# Nanobody variants against RNA-binding protein KhpA

Target, RNA-binding protein KhpA: MDLLTFIVRELVTKPDEVSVKETNKGNTVIFELSVAPEDTGKIIGKNGKRAQAIRSIMKAKYAKSGKRVVVDILG

Starting nanobody, numbered sequentially along the chain: QLQLVESGGGLVQAGGSLRLSCTASGSTTAMGWFRQGPGKEREFVASIRWSSGKTYYVDSVKGRFTISRDNAKNTLYLQMNSLKSEDTAVYYCAALWFRSGELLLHWGKGTRVTVSS

Predicted structure:
Amino acid sequence: MDLLTFIVRELVTKPDEVSVKETNKGNTVIFELSVAPEDTGKIIGKNGKRAQAIRSIMKAKYAKSGKRVVVDILG
Amino acid sequence: QLQLVESGGGLVQAGGSLRLSCTASGSTTAMGWFRQGPGKEREFVASIRWSSGKTYYVDSVKGRFTISRDNAKNTLYLQMNSLKSEDTAVYYCAALWFRSGELLLHWGKGTRVTVSS
């Protein structure tokens, strides 16, 4: 949660509207990311490159635990 | 390649103060401090948005810790006052930056802070 929030706040224009919900389902950790509607594109980035980078960073955090990581961008 | 070098950690009595530094070898989009206590996950402590100077803190350190920067030296600081035993951790500098349009996260090696009672 803390790492994803740090990353996303730096990418958006309304950092105070960023929220992250973490849910564990078995061996999967799910992050539900919500941002202001006008910020969704800033998180996805051109051709999805920012979303891909964010997911890679979060997956690296959990690599040793063997958990699957899902970052779900709501909106 | 971005490099981050932390310093300023040490042993301090509860109620005391320490100042951490982190020097970056190049420009970053954002920098922040994280910490990892014994047996715990690495947690967010504070960050500063490089372009605007806006700061963020985890609730447990508000009023006691101050993050600041020196743009000329590419250096991030964390002033830690009124230290508590709960603040004992390895403190890591983190930086976000873009390389060829790709967002990257870099971590420093960490600097140890031990607060004795």

Every structure and effect on binding described here is a computational prediction, not a measurement.

## 1. p.Ala30Asn and p.Ser47Tyr

The candidate carrying p.Ala30Asn and p.Ser47Tyr ranks far worse than the starting design, which remains the incumbent. Originally, binder Ala30 rests against target Glu10, and binder Ser47 against target Phe6. With both enlarged, the nanobody cannot be placed confidently. Crowding against the target helix is plausible, though neither mutation can be blamed individually.

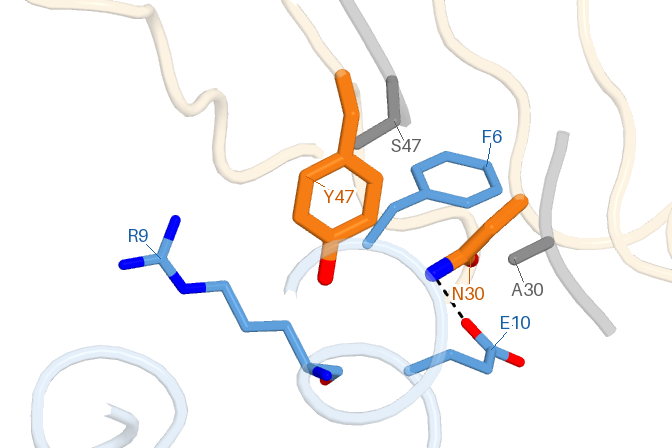
Mutations p.Ala30Asn and p.Ser47Tyr beside target Phe6, Arg9 and Glu10, with old side chains gray, new ones orange and target residues blue. Here and below, any dashes link polar atoms that lie close in one sampled model; only those that persist from model to model count as bonds in the text.

## 2. p.Gly32Leu and p.Phe98Ser

Together, p.Gly32Leu and p.Phe98Ser give a much poorer predicted binder. In the incumbent, Gly32 grazes target Phe6 and Phe98 lies against target Arg50. The candidate has no reliable binding geometry. Serine gives up the flat aromatic face that suits an arginine, and leucine adds bulk near Phe6; either could be responsible.

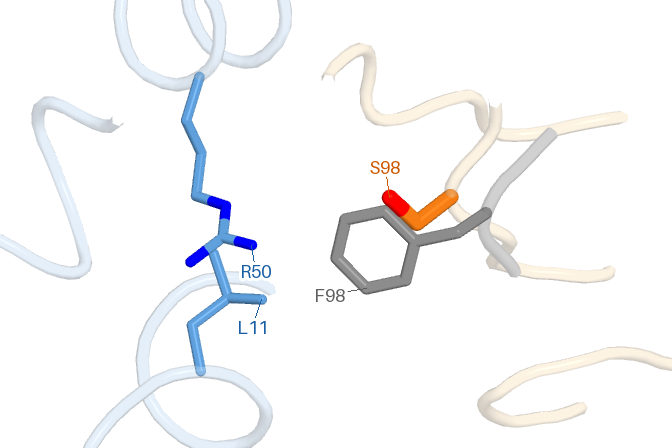
Mutation p.Phe98Ser with target Leu11 and Arg50.

## 3. p.Gly32Asp and p.Ser47Leu

Combining p.Gly32Asp with p.Ser47Leu is expected to hurt badly. Both original residues are small and sit by target Phe6, and replacing them leaves the docking uncertain. Aspartate may bring an uncompensated charge next to the ring, while leucine may crowd it.

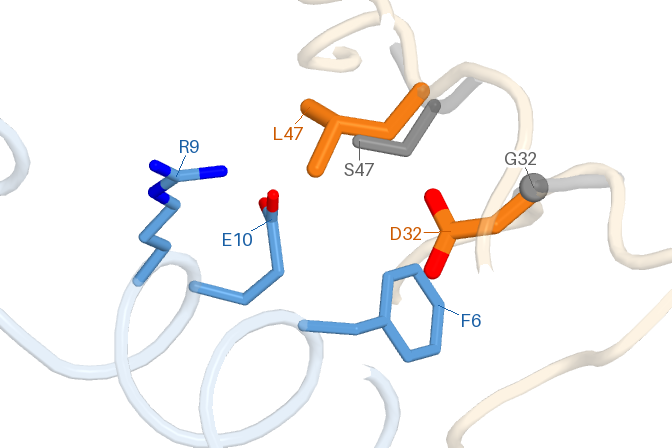
Mutations p.Gly32Asp and p.Ser47Leu, overlaid on the earlier pose, with target Phe6, Arg9 and Glu10.

## 4. p.Ser47Val

On its own, p.Ser47Val ranks far worse. The binder's serine touches target Phe6, whereas valine yields no trustworthy complex. A hydrophobic group might seem a natural partner for phenylalanine, but this site appears to need serine's compactness, its hydroxyl, or both.

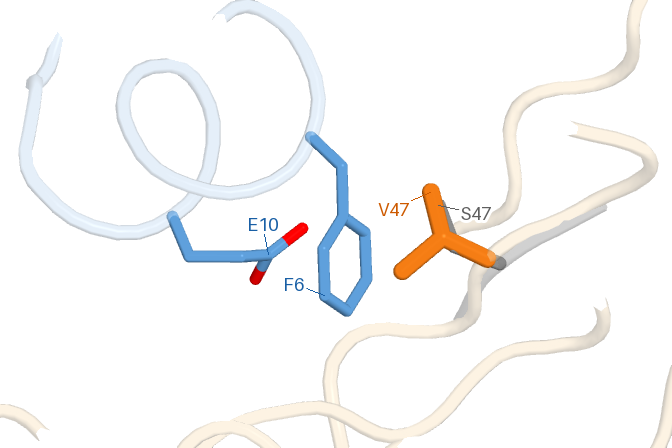
Mutation p.Ser47Val, overlaid on the earlier pose, with target Phe6 and Glu10.

## 5. p.Thr29Leu and p.Gly32Pro

With p.Thr29Leu and p.Gly32Pro, the candidate is a better predicted binder and becomes the incumbent. Two glancing contacts fill out: binder Leu29 now packs against target Glu10, and Pro32 against target Phe6. Meanwhile, binder Phe34 loses its contact with Phe6. Leucine may cover the aliphatic stem of the glutamate better than threonine does, but this comparison cannot separate the mutations.

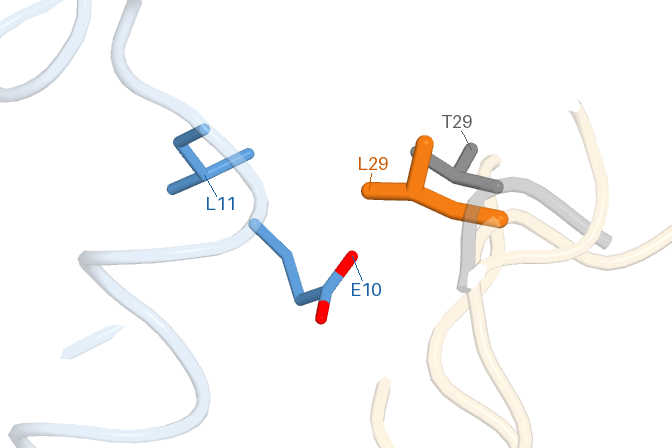
Mutation p.Thr29Leu with target Glu10 and Leu11.

## 6. p.Ala30Leu and p.Leu103Met

The pairing of p.Ala30Leu and p.Leu103Met ranks far below the new incumbent. There, binder Ala30 meets target Phe6 and Glu10, while binder Leu103 nestles among target Leu11, Arg50 and Ile57. No dependable arrangement emerges for the candidate. Leucine may overfill the alanine site, and flexible methionine may suit the largely hydrophobic patch less well.

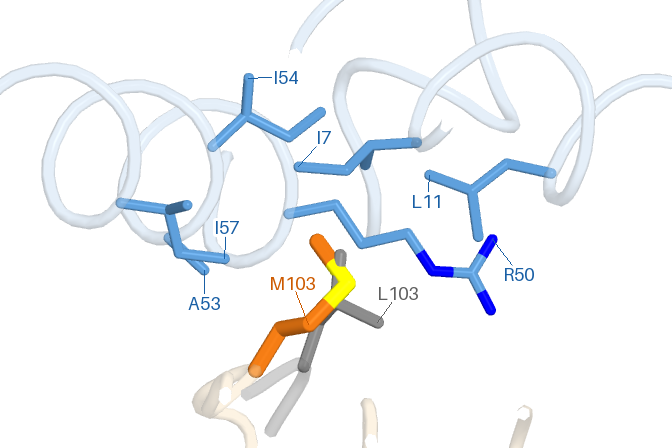
Mutation p.Leu103Met amid target residues including Leu11, Arg50 and Ile57.

## 7. p.Leu29His and p.Glu102Thr

Introducing p.Leu29His and p.Glu102Thr is expected to help, and both are carried forward. Binder His29 keeps leucine's packing against target Glu10 and adds a hydrogen bond to its backbone, which a hydrocarbon side chain cannot make. Binder residue 102 has no persistent target contact before or after. The new bond is thus the likelier explanation, though it is not tested alone.

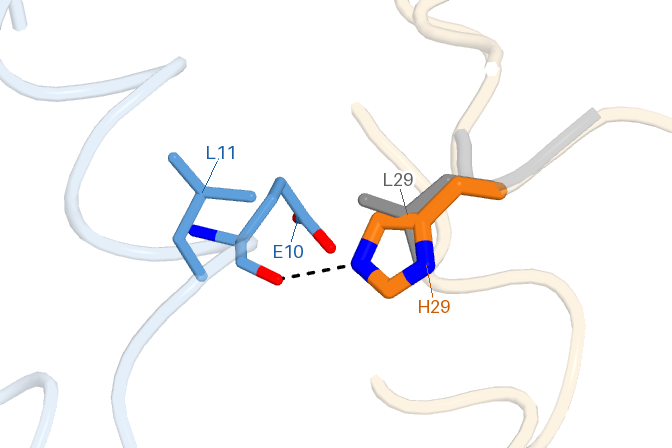
Mutation p.Leu29His with target Glu10 and Leu11.

## 8. p.Ala30Trp and p.Tyr56Gly

Mutations p.Ala30Trp and p.Tyr56Gly make a far poorer predicted binder. The incumbent tucks Ala30 against target Phe6 and Glu10 and lays Tyr56 along target Arg9; the candidate's placement is unresolved. Tryptophan is probably too large for the first site, and glycine removes the ring from the second.

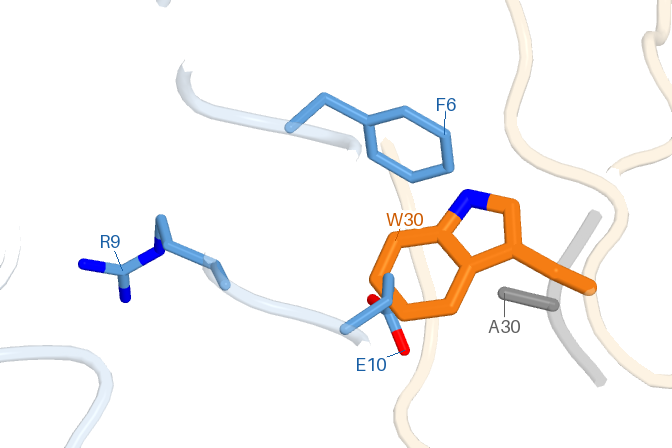
Mutation p.Ala30Trp, overlaid on the earlier pose, with target Phe6, Arg9 and Glu10.

## 9. p.Thr102Ser and p.Leu103Val

The candidate with p.Thr102Ser and p.Leu103Val ranks much worse. Binder Val103 retains target Arg50 and Ile57 but no longer reaches Leu11. Ser102 brushes target Lys49, Arg50 and Ala53, where threonine had no stable contact, and binder Phe98 picks up target Glu10 and Leu11. These additions do not compensate, suggesting that leucine's extra reach matters.

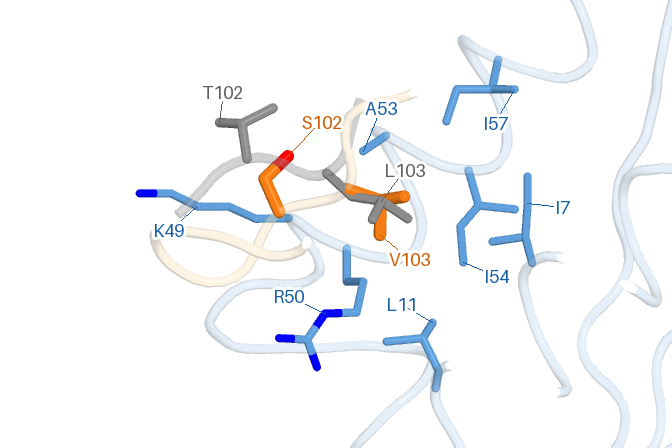
Mutations p.Thr102Ser and p.Leu103Val with target residues including Leu11, Lys49, Arg50, Ala53 and Ile57.

## 10. p.Ala30His and p.Tyr56Asp

Taken together, p.Ala30His and p.Tyr56Asp are expected to hurt severely. Alanine's contacts with target Phe6 and Glu10, and tyrosine's with target Arg9, give way to a complex too uncertain to interpret. Aspartate could in principle pair with arginine, but losing the aromatic surface, adding bulk at binder position 30, or both may outweigh that.

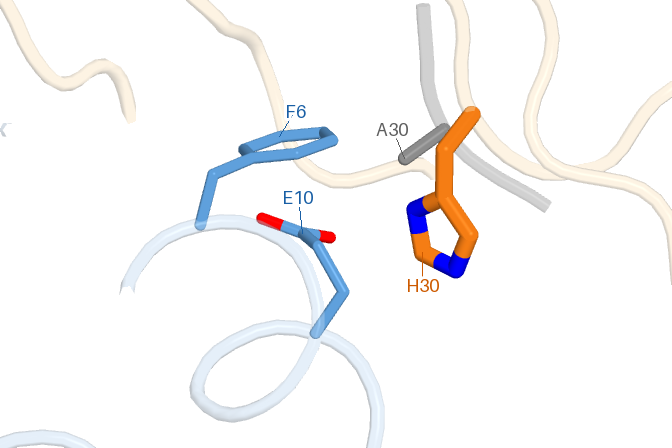
Mutation p.Ala30His with target Phe6 and Glu10.

## 11. p.Leu96Tyr

The single mutation p.Leu96Tyr produces a much poorer predicted binder. Binder Leu96 fits against Phe6, Ile7 and Glu10 on one face of the target helix. With tyrosine, no convincing docking remains, probably because its long, rigid, polar-tipped side chain does not fit the same space.

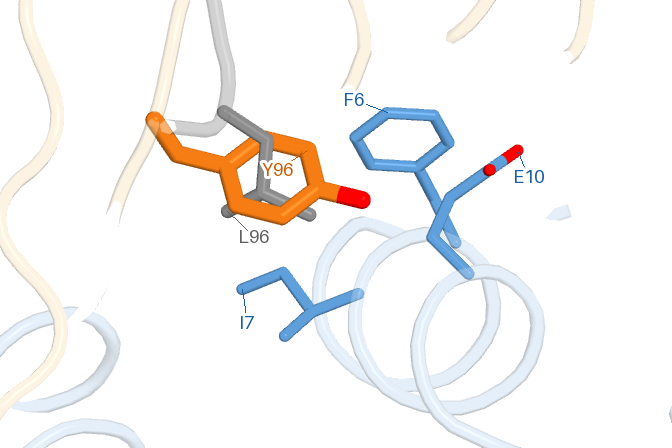
Mutation p.Leu96Tyr, overlaid on the earlier pose, with target Phe6, Ile7 and Glu10.

## 12. p.Ala30Lys and p.Gly101Asp

With p.Ala30Lys and p.Gly101Asp, the nanobody ranks far worse. Binder Ala30 adjoins target Phe6 and Glu10, while Gly101 makes no lasting target contact. Lysine might seem suited to the glutamate, yet the candidate has no well-defined pose. Crowding at position 30 again fits, although replacing glycine could also distort the binder's loop.

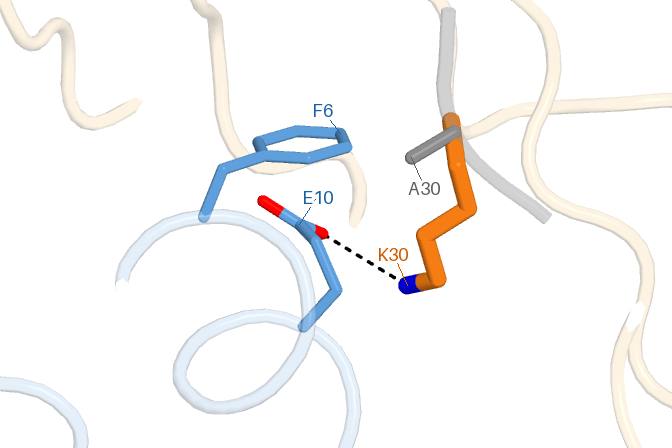
Mutation p.Ala30Lys with target Phe6 and Glu10.

## 13. p.Ser47Asn and p.Thr102Asp

The combination of p.Ser47Asn and p.Thr102Asp is a poorer predicted binder. Binder Asn47 preserves the contact with target Phe6 and adds a hydrogen bond to Glu10; residue 102 still has no consistent partner. Binder Arg49 loses its salt bridge to Glu10, gaining a backbone hydrogen bond to target Val12 and contact with Pro15. That trade may be unfavorable, though the added charge at 102 could contribute.

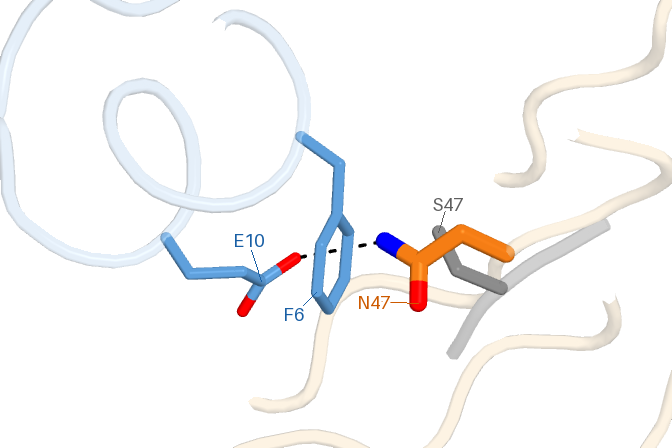
Mutation p.Ser47Asn with target Phe6 and Glu10.

## 14. p.Ser47Tyr and p.Arg49Asn

Pairing p.Ser47Tyr with p.Arg49Asn is expected to hurt greatly. Binder Tyr47 extends beyond target Phe6 to touch Met1 and Glu10, hydrogen bonding to the latter. Binder Asn49 also bonds to Glu10, but arginine's salt bridge there and its bond to the target Arg9 backbone are gone. Extra neutral contacts seem a poor substitute for the long, charged side chain.

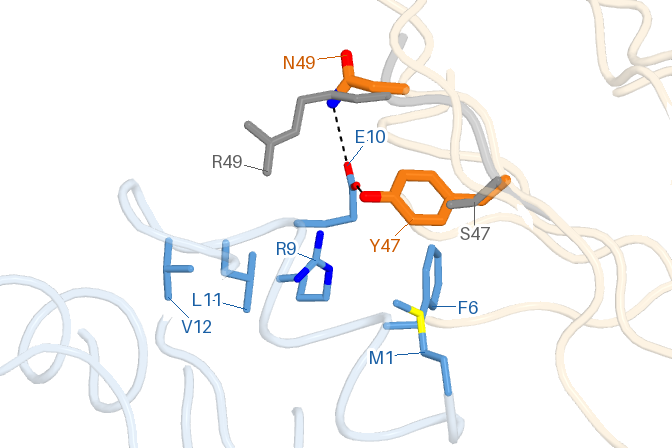
Mutations p.Ser47Tyr and p.Arg49Asn with target residues including Met1, Phe6, Arg9 and Glu10.

## 15. p.Pro32Gly

The reversion p.Pro32Gly ranks far better and becomes the incumbent. Glycine only skims target Phe6, where proline pressed against it. Elsewhere, binder Phe44 exchanges target Met1 for packing and a backbone hydrogen bond with Asp2, and binder Ser47 gains a hydrogen bond to target Glu10. Removing proline's bulk or backbone constraint may let the surrounding surface seat better. This also suggests that the gain in candidate 5 comes from Leu29.

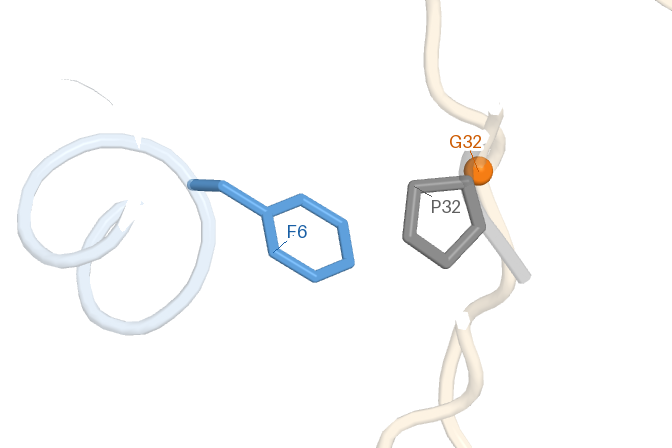
Mutation p.Pro32Gly with target Phe6.

## 16. p.Phe98Tyr and p.Thr102Ile

Mutations p.Phe98Tyr and p.Thr102Ile leave the ranking essentially unchanged, so the incumbent stays. Binder Tyr98 lightly touches target Leu11 and Arg50, replacing phenylalanine's firmer contact with Arg50, and binder Leu103 also loses that arginine. Ile102, like threonine, has no steady partner. The contacts do not explain why these losses are tolerated.

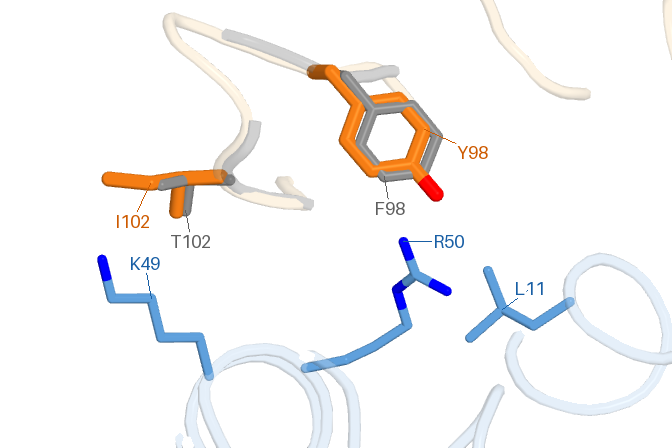
Mutations p.Phe98Tyr and p.Thr102Ile with target Leu11, Lys49 and Arg50.

## The final design and what KhpA wants

The best design overall is candidate 15: QLQLVESGGGLVQAGGSLRLSCTASGSTHAMGWFRQGPGKEREFVASIRWSSGKTYYVDSVKGRFTISRDNAKNTLYLQMNSLKSEDTAVYYCAALWFRSGTLLLHWGKGTRVTVSS

It differs from the start by p.Thr29His and p.Glu102Thr, ranks far better, and has a confidently predicted interface.

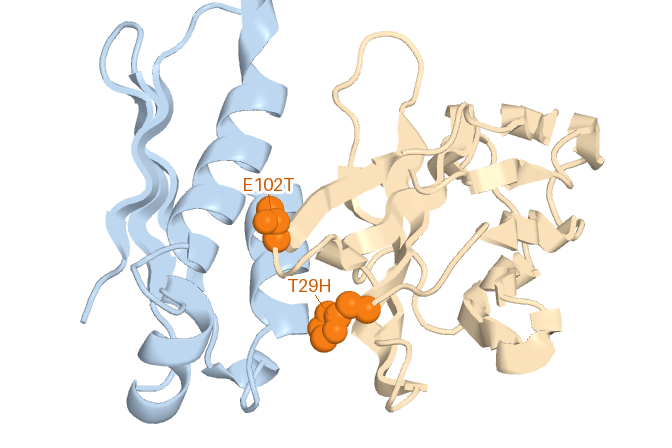
The final complex, with the target pale blue, the binder pale orange and the side chains of p.Thr29His and p.Glu102Thr as orange spheres.

The predictions favor a hydrophobic surface against the target's helices. Binder Phe34, Leu105 and Trp107 cover target Leu3; binder Leu96 meets target Phe6 and Ile7; and binder Leu103 spans target Leu11, Arg50 and Ile57. Leucine appears best suited to 96 and 103, with an aromatic ring at 98 beside Arg50.

Around target Glu10, they favor polar partners: His29 bonding to its backbone, compact Ser47 offering a hydroxyl, and Arg49 supplying a salt bridge and backbone hydrogen bonds. Binder Tyr56 extends the interface to target Arg9, Pro15 and Asp16, and binder Phe44 to target Asp2.

Near target Phe6, they favor small binder residues: Ala30, Gly32 and Ser47. Every candidate enlarging 30 or 47 ranks worse, although position 30 is never changed alone. Proline at 32 and tyrosine at 96 are also disfavored, as are candidates that shorten Arg49, Tyr56 or Leu103. Added contact at one position is not expected to help if it unsettles the interactions around it.